Engineer: The target is a bacterial glyoxalase, and the binder is an antibody Fv.

Target sequence: MLTDSKVMANIPAADLERARRFYADKLGLEPTDENPGGLFYTTAGGTSFHLYETDQAGKAGHTIAQFHVADVRKEVDDLGTKGISFEHYDMPGVTWDGDVAGMGDAGHAAWFKDSEDNILCIDDMVPA

Starting heavy and light chains: VH: QITLKESGPTLVKPTQTLTLTCTFSGFSADELIFRVSWIRQPPGKALEWLASIFSFIPNQYNPSLKSRLTVTKDTSKNQVVLTMTNMDPVDTATYYCARLRLTEDRYWGQGTLVTVSS VL: DIQMTQSPSSLSTSVGDRVTITCRASQDIKSYLAWYQQKPGKAPKLLIYDATKLKSGVASRFSGSGSGTDFTFTISSLQPEDVATYFCQQSKSYPLTFGQGTKLEIK

Modelled complex:
């Protein structure tokens, strides 16, 4: 049964070194390990992902990873100073304040693309 | 604190199989991101990478030695085992196990000298 | 396979001198290069990783530079305790490969 398993996300990159530079320069994330298939990242929050090379990057058309942060507006401002442009989506029940989506009582979120056209999200929403 | 230590025979006869064990602490063999490498150094010569064992991809082996090498992991004992068949005097070297990360978090065992002679 | 060619093979110089050692990769390895110090009978000690980054606790007289195929390791002012063999190691692709080393001595 998978209920006892560990899970790790795979984030695709068409150009692994371009993605490494983006994650370092824009997101402040450096890889902590590697294998022949790609780069591994462990955040200070204790979770990990695998950045791997494939020609399938950016083709999902949906959010592929979500970062939980304390203050969405602060992170949007910080990422904006790094040159990140934020995405806007027409979603029922969402109120936009600049680049920040208000999700009612659930919290806030914002979306952007990495260098590989993957859609990433930041949020302050804590699951019930 | 991360440590690694090699153990096994220090003298092996030609044609015999060498088995070396790397026992480590400060990290676990069942970690989602795991890699341990075997590297050897003949006396007075350059280091030569032998193999790496990973969590969930195939083991990697030095192509020139691949037919002679096997690396396995024992999660319950926090051990990695190197097996090298058909030993020859040219295989005389100090054998290291190491935890090599992309960052500065790189740890080597003290090494064990294996002499191959009649 | 990526070959690492290191130069010079040995070097003898005086305390206080600037020391320069080079590594050339047979293929583009980006910044996936480390420099190690090794003393007789000891395991290698990491000094520089990611081509230019100094490991925490390593003396600031050590530095690394370069990217792609040409890399340089420098000791700005040689100290007596720096007598050792120095070598580079690439981790861009498997098999992992090492330079043959530079034996550094004091006159």
């Amino acid at each position: 049964m998978l209920t006892d398993s560990k899970v790790m996300a795979n984030i695709p990159a068409a150009d692994l070194e371009r993605a490494r530079r983006f994650y370092a320069d824009k997101l402040g994330l450096e890889p902590t390990d590697e294998n022949p298939g790609g780069l591994f990242y462990t955040t200070a929050g204790g979770t990990s992902f695998h950045l791997y090379e494939t020609d399938q990057a950016g083709k999902a058309g949906h959010t592929i990873a979500q970062f939980h942060v304390a203050d969405v507006r602060k992170e949007v401002d910080d990422l904006g100073t790094k040159g990140i442009s934020f995405e806007h989506y027409d979603m029922p029940g969402v109120t936009w304040d600049g680049d920040v989506a208000g999700m009612g009582d659930a919290g806030h979120a914002a979306w952007f693309k990495d260098s590989e056209d993957n859609i990433l999200c930041i949020d302050d929403m804590v699951p019930a | 604190q991360i440590t690694l230590k090699e153990s096994g025979p220090t003298l092996v006869k030609p044609t015999q199989t060498l088995t070396l064990t790397c026992t480590f602490s400060g990290f676990s063999a069942d970690e989602l991101i795991f890699r341990v490498s075997w590297i050897r150094q003949p006396p007075g010569k350059a280091l030569e990478w032998l193999a790496s064992i990973f969590s969930f991809i195939p083991n990697q082996y030095n192509p020139s030695l691949k037919s002679r090498l096997t690396v396995t992991k024992d999660t319950s004992k926090n051990q990695v085992v190197l097996t090298m068949t058909n030993m020859d005097p040219v295989d005389t070297a100090t054998y290291y196990c190491a935890r090599l990360r992309l960052t500065e978090d790189r740890y080597w065992g003290q090494g064990t000298l294996v002499t191959v002679s009649s | 396979d990526i070959q690492m060619t290191q130069s010079p093979s040995s070097l003898s110089t005086s305390v206080g001198d600037r020391v320069t050692i080079t590594c050339r990769a047979s293929q583009d390895i980006k910044s996936y290069l480390a420099w190690y110090q090794q003393k007789p009978g000891k395991a290698p000690k990491l000094l520089i990783y990611d081509a230019t980054k100094l490991k925490s606790g390593v003396a600031s007289r050590f530095s690394g530079s370069g990217s792609g195929t040409d890399f340089t390791f420098t000791i700005s002012s040689l100290q007596p305790e720096d007598v050792a063999t120095y070598f580079c190691q690439q981790s861009k692709s498997y098999p992992l490969t090492f330079g043959q080393g530079t034996k550094l001595e004091i006159k």

Where does the antibody sit?

Analyst: Mainly over the strands and loops from target Glu30 to Phe40, with target Lys6 and Met8 and the helical Glu17 and Arg20 completing the site. Residues marked heavy or light are the antibody's, numbered sequentially along each chain rather than by an antibody scheme. Every structure and outcome here is computed, not measured.

Engineer: If we swap in heavy D30S, does the binder hold the target any differently?

Analyst: Not really; the predicted hold is about the same, so the baseline stays. Heavy Asp30, in CDR-H1, hydrogen-bonds to target Lys6 through its backbone. Serine keeps that bond, which probably explains the tolerance.

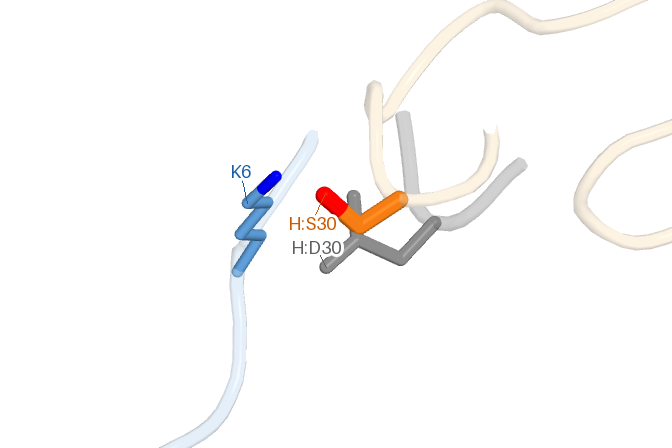
Heavy D30S is shown beside target Lys6, with the old side chain gray, the new one orange and the target blue. In every panel, a dashed line is a polar contact in that particular model; the text goes by what most predictions agree on, which may be fewer bonds.

Engineer: How would you describe the impact of heavy T103H on binding?

Analyst: Strongly negative, by prediction. Heavy Thr103 in CDR-H3 only grazes target Pro31 and Thr32, yet with histidine the antibody has no reliable placement. There may be too little room for a ring.

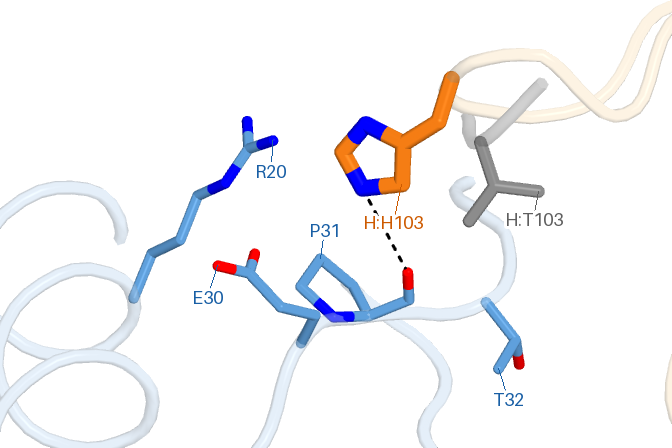
Heavy T103H is shown with target Arg20, Glu30, Pro31 and Thr32.

Engineer: Heavy L102F would impair recognition of the target. True?

Analyst: True; predicted recognition suffers badly. Heavy Leu102 in CDR-H3 rests against target Pro31, Asp33 and Glu34. Phenylalanine yields no trustworthy complex, suggesting that its larger, rigid ring fits this spot poorly.

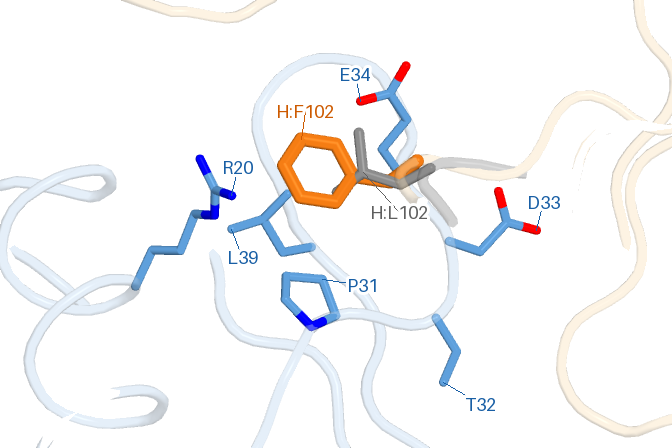
Heavy L102F is shown with target Arg20, Pro31 through Glu34, and Leu39.

Engineer: What would you anticipate from heavy I57Y?

Analyst: An improvement in predicted binding, and this variant becomes the baseline. Like isoleucine, the tyrosine in CDR-H2 lies against target Asn35 and Pro36. Aromatic rings often pair well with proline, which may help here. Elsewhere, heavy Leu102 gains a hydrogen bond from backbone to backbone with target Thr32.

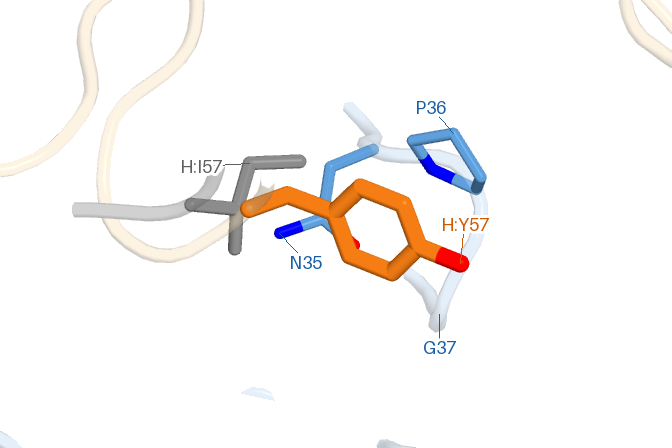
Heavy I57Y is shown with target Asn35, Pro36 and Gly37.

Engineer: Which direction does affinity move with light Y32F?

Analyst: Sharply downward, as modelled. Light Tyr32 in CDR-L1 both presses against and hydrogen-bonds to target Glu17 and Arg20. Phenylalanine lacks the hydroxyl and keeps only the packing against Arg20, so that hydroxyl appears central to engaging this charged pair.

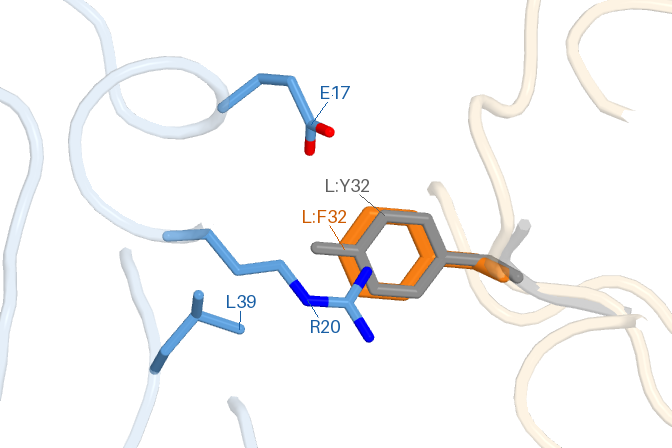
Light Y32F is shown with target Glu17, Arg20 and Leu39.

Engineer: Would you expect light D50Y to loosen the binder's hold?

Analyst: Yes, the predicted hold loosens greatly. Light Asp50 in CDR-L2 forms a salt bridge with target Arg20, whereas neutral tyrosine merely leans on it. Heavy Arg101 gains contact with target Thr32, and light Tyr94 loses its packing against target Glu34. The bridge seems worth more than relief from the nearby negative charge of target Glu30.

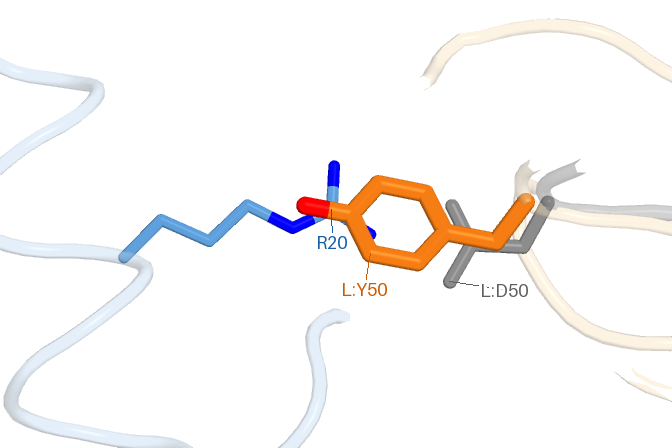
Light D50Y is shown with target Arg20.

Engineer: With light Y32I, does the binder hold on any differently?

Analyst: Yes, it is predicted to hold far less well, with no dependable bound arrangement. Isoleucine offers neither the ring nor the hydroxyl that tyrosine presents to target Glu17 and Arg20. Hydrophobic bulk alone looks insufficient.

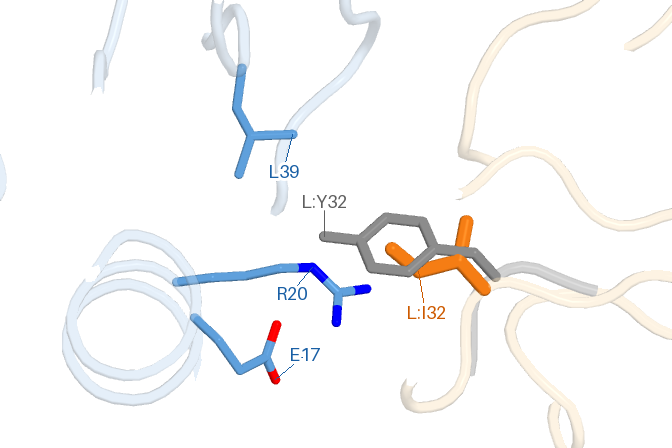
Light Y32I is shown with target Glu17, Arg20 and Leu39.

Engineer: What impact does heavy L102Q have on binding?

Analyst: A very negative one, in the prediction. Leucine's fit against target Pro31, Asp33 and Glu34 gives way to an uncertain placement. Glutamine is similar in size but polar, so the spot probably prefers a nonpolar side chain, despite the acids around it.

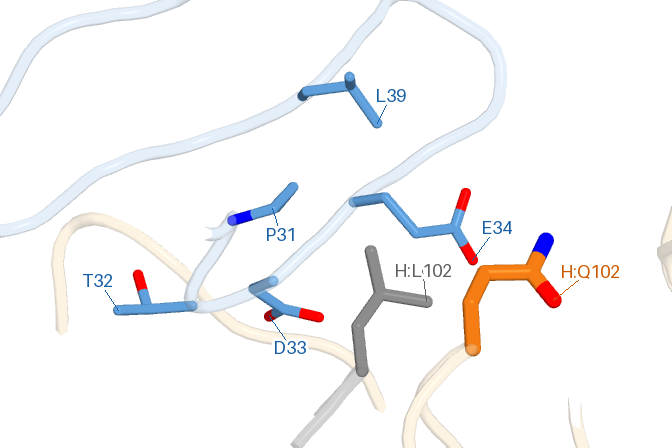
Heavy L102Q is shown with target Pro31 through Glu34, and Leu39.

Engineer: Heavy R35K would impair recognition. True?

Analyst: Not true; predicted recognition improves, and the swap joins heavy I57Y in the baseline. Lysine at this CDR-H1 position keeps arginine's salt bridges to target Asp33 and Glu34, and trades packing against Glu34 for a hydrogen bond to its backbone. Heavy Asp30 also picks up a salt bridge and a backbone hydrogen bond with target Lys6. The more compact charged tip may suit the acidic pair better.

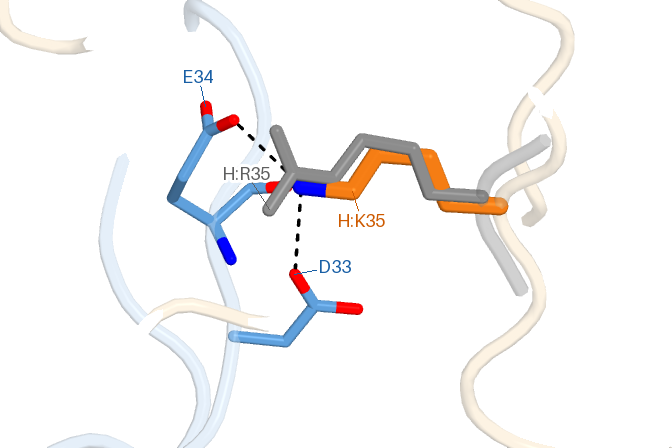
Heavy R35K is shown with target Asp33 and Glu34.

Engineer: What outcome would you anticipate for heavy F56L?

Analyst: Essentially no change in computed binding, so the baseline keeps phenylalanine. Heavy Phe56 in CDR-H2 touches target Met8 and Phe40. Leucine retains only Phe40 but adds a hydrogen bond from its backbone to target Asn35, while heavy Asp30 loses its links to target Lys6. The gain may offset the losses.

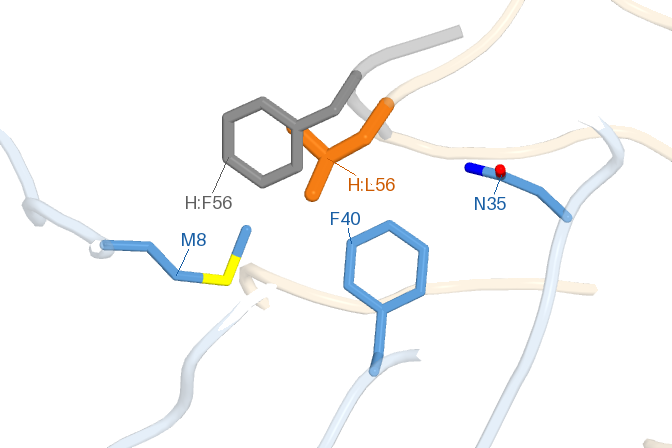
Heavy F56L is shown with target Met8, Asn35 and Phe40.

Engineer: Which way does affinity move with heavy I33R?

Analyst: Downward, by prediction. Heavy Ile33 in CDR-H1 nestles against target Met8, Asp33 and Phe40. Arginine keeps only Phe40 of those and hydrogen-bonds to target Thr42 and Ser48, while heavy Phe56 comes off target Phe40. The new polar bonds apparently cannot repay the disturbed hydrophobic cluster.

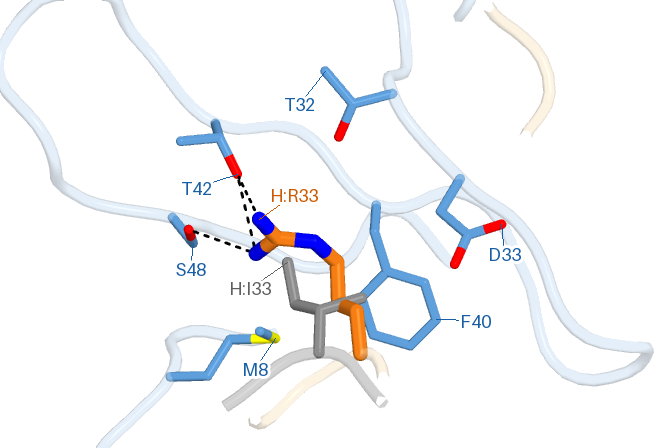
Heavy I33R is shown with target Met8, Asp33, Phe40, Thr42 and Ser48.

Engineer: Would you expect light D50E to loosen the hold?

Analyst: Yes, the modelled hold loosens. Glutamate still pairs with target Arg20 and still sits near target Glu30, but light Lys53 loses its salt bridge to that Glu30. With charge unchanged, the extra length probably upsets the neighboring network.

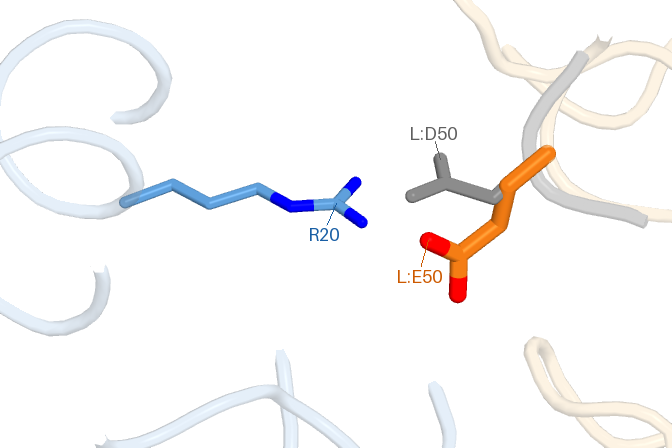
Light D50E is shown with target Arg20.

Engineer: If we swap in heavy Q60L, does the hold change?

Analyst: Yes, it is predicted to weaken. Both side chains at this CDR-H2 position touch target Pro36. Farther off, heavy Arg101 gains contact with target Thr32, and heavy Asp30 loses its salt bridge to target Lys6. These contacts don't clearly explain the decline.

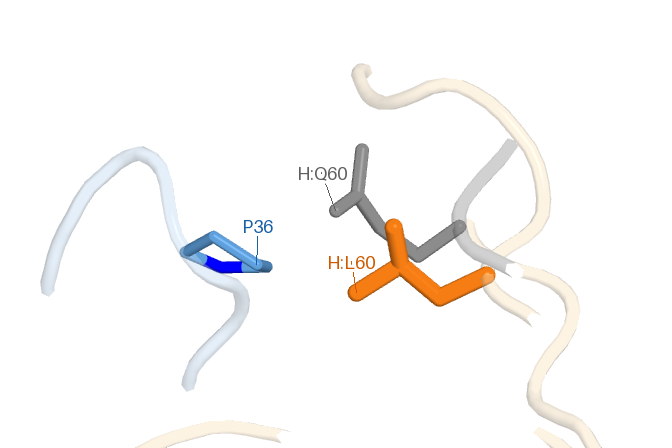
Heavy Q60L is shown with target Pro36.

Engineer: How would you describe the impact of heavy K35N?

Analyst: Severely negative for expected binding. Asparagine keeps the hydrogen bond to the backbone of target Glu34 but cannot form lysine's salt bridges to target Asp33 and Glu34. Heavy Asp30 also lets go of target Lys6. Since arginine makes those bridges too, positive charge looks like the main requirement.

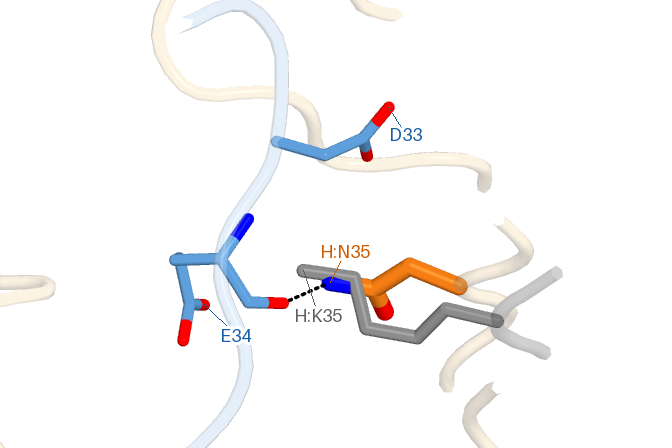
Heavy K35N is shown with target Asp33 and Glu34.

Engineer: Heavy L102V would impair recognition. True?

Analyst: True, according to the prediction. Valine still meets target Pro31 and Asp33 but loses the packing against target Glu34 and the backbone bond with target Thr32. Heavy Lys35 loses its bond to the target Glu34 backbone, and heavy Asp30 its salt bridge to target Lys6. Valine is nonpolar but seemingly too short.

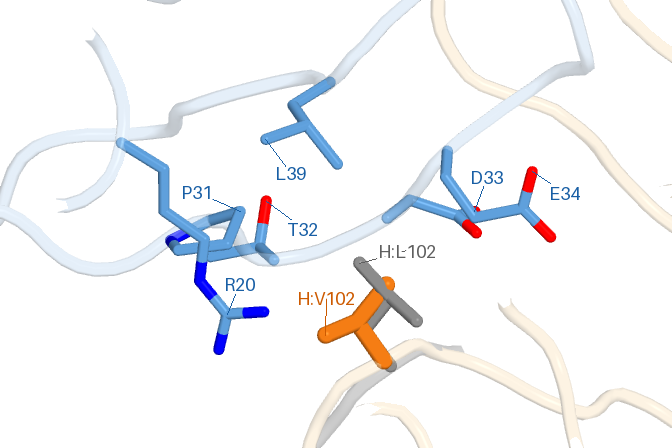
Heavy L102V is shown with target Arg20, Pro31 through Glu34, and Leu39.

Engineer: What would you anticipate with heavy L32Y?

Analyst: A decline in predicted binding. Heavy Leu32 in CDR-H1 lies against target Lys6 and Met8. Tyrosine keeps both, reaches target Ser48 and hydrogen-bonds to the backbone of target Val7, while the heavy Ser55 backbone gains a bond to target Asn35. However, heavy Asp30 loses its links to target Lys6. Heavy F56L tolerates that same loss, so the cause is unclear.

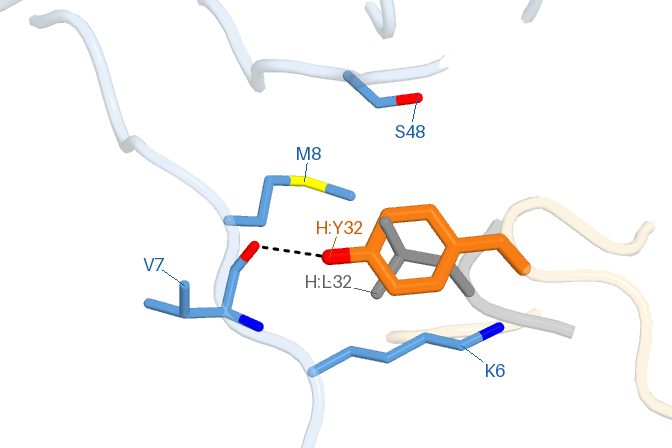
Heavy L32Y is shown with target Lys6, Val7, Met8 and Ser48.

Engineer: Which direction does affinity take with heavy S55I?

Analyst: Downward, as computed. Heavy Ser55 in CDR-H2 just brushes target Asn35, and isoleucine makes no consistent contact. Heavy Phe56 comes away from target Met8 and Phe40, and heavy Asp30 loses its backbone bond to target Lys6. The branched side chain may act indirectly by reshaping its loop.

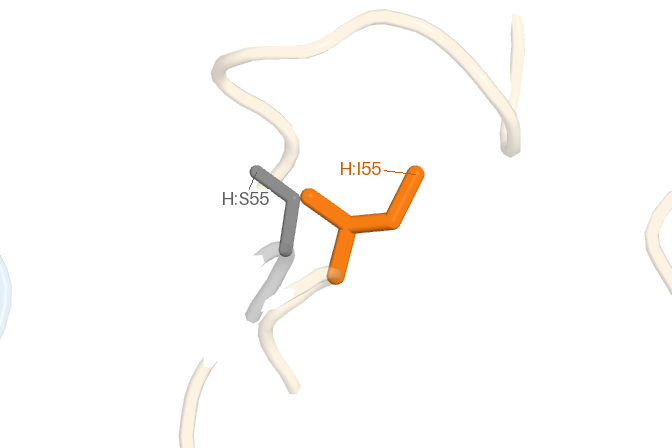
Heavy S55I is shown with no target residue near enough to draw.

Engineer: Which variant is best overall?

Analyst: Heavy R35K+I57Y. Its predicted binding is far better than the starting design's, and the modelled interface carries moderate confidence.

Its sequences: VH: QITLKESGPTLVKPTQTLTLTCTFSGFSADELIFKVSWIRQPPGKALEWLASIFSFYPNQYNPSLKSRLTVTKDTSKNQVVLTMTNMDPVDTATYYCARLRLTEDRYWGQGTLVTVSS VL: DIQMTQSPSSLSTSVGDRVTITCRASQDIKSYLAWYQQKPGKAPKLLIYDATKLKSGVASRFSGSGSGTDFTFTISSLQPEDVATYFCQQSKSYPLTFGQGTKLEIK

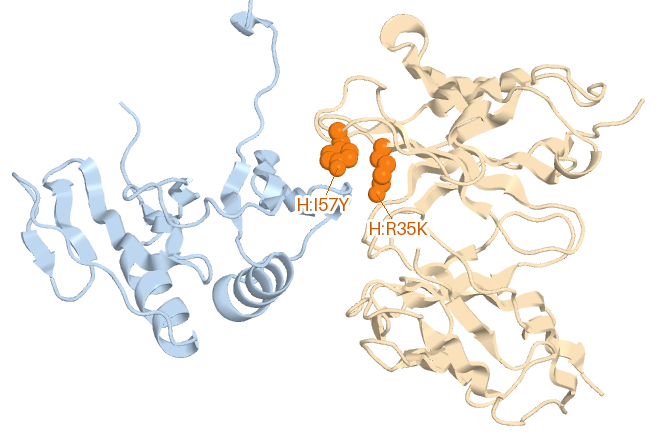
The whole final complex is shown with the target pale blue, the binder pale orange, and heavy Lys35 and Tyr57 as orange spheres.

Engineer: So what does this target want from a binder?

Analyst: The predictions favor matched charges of suitable shape: lysine at heavy 35 facing target Asp33 and Glu34, and aspartate at light 50 facing target Arg20. They favor tyrosine at light 32, bonding to target Glu17 and Arg20, and at heavy 57, covering target Asn35 through Gly37. Nonpolar packing comes from heavy Leu102 on target Pro31, Asp33 and Glu34, and from heavy Leu32, Ile33 and Phe56 around the patch of target Met8 and Phe40.

They tolerate serine at heavy 30 and leucine at heavy 56. They argue against neutralizing heavy 35 or light 50, removing the light Tyr32 hydroxyl, putting arginine at heavy 33, or making heavy 102 larger, smaller or polar. Heavy Ser55, Gln60 and Thr103 also fare better than their replacements despite modest contacts, while heavy L32Y shows that touching more of the target need not improve predicted binding.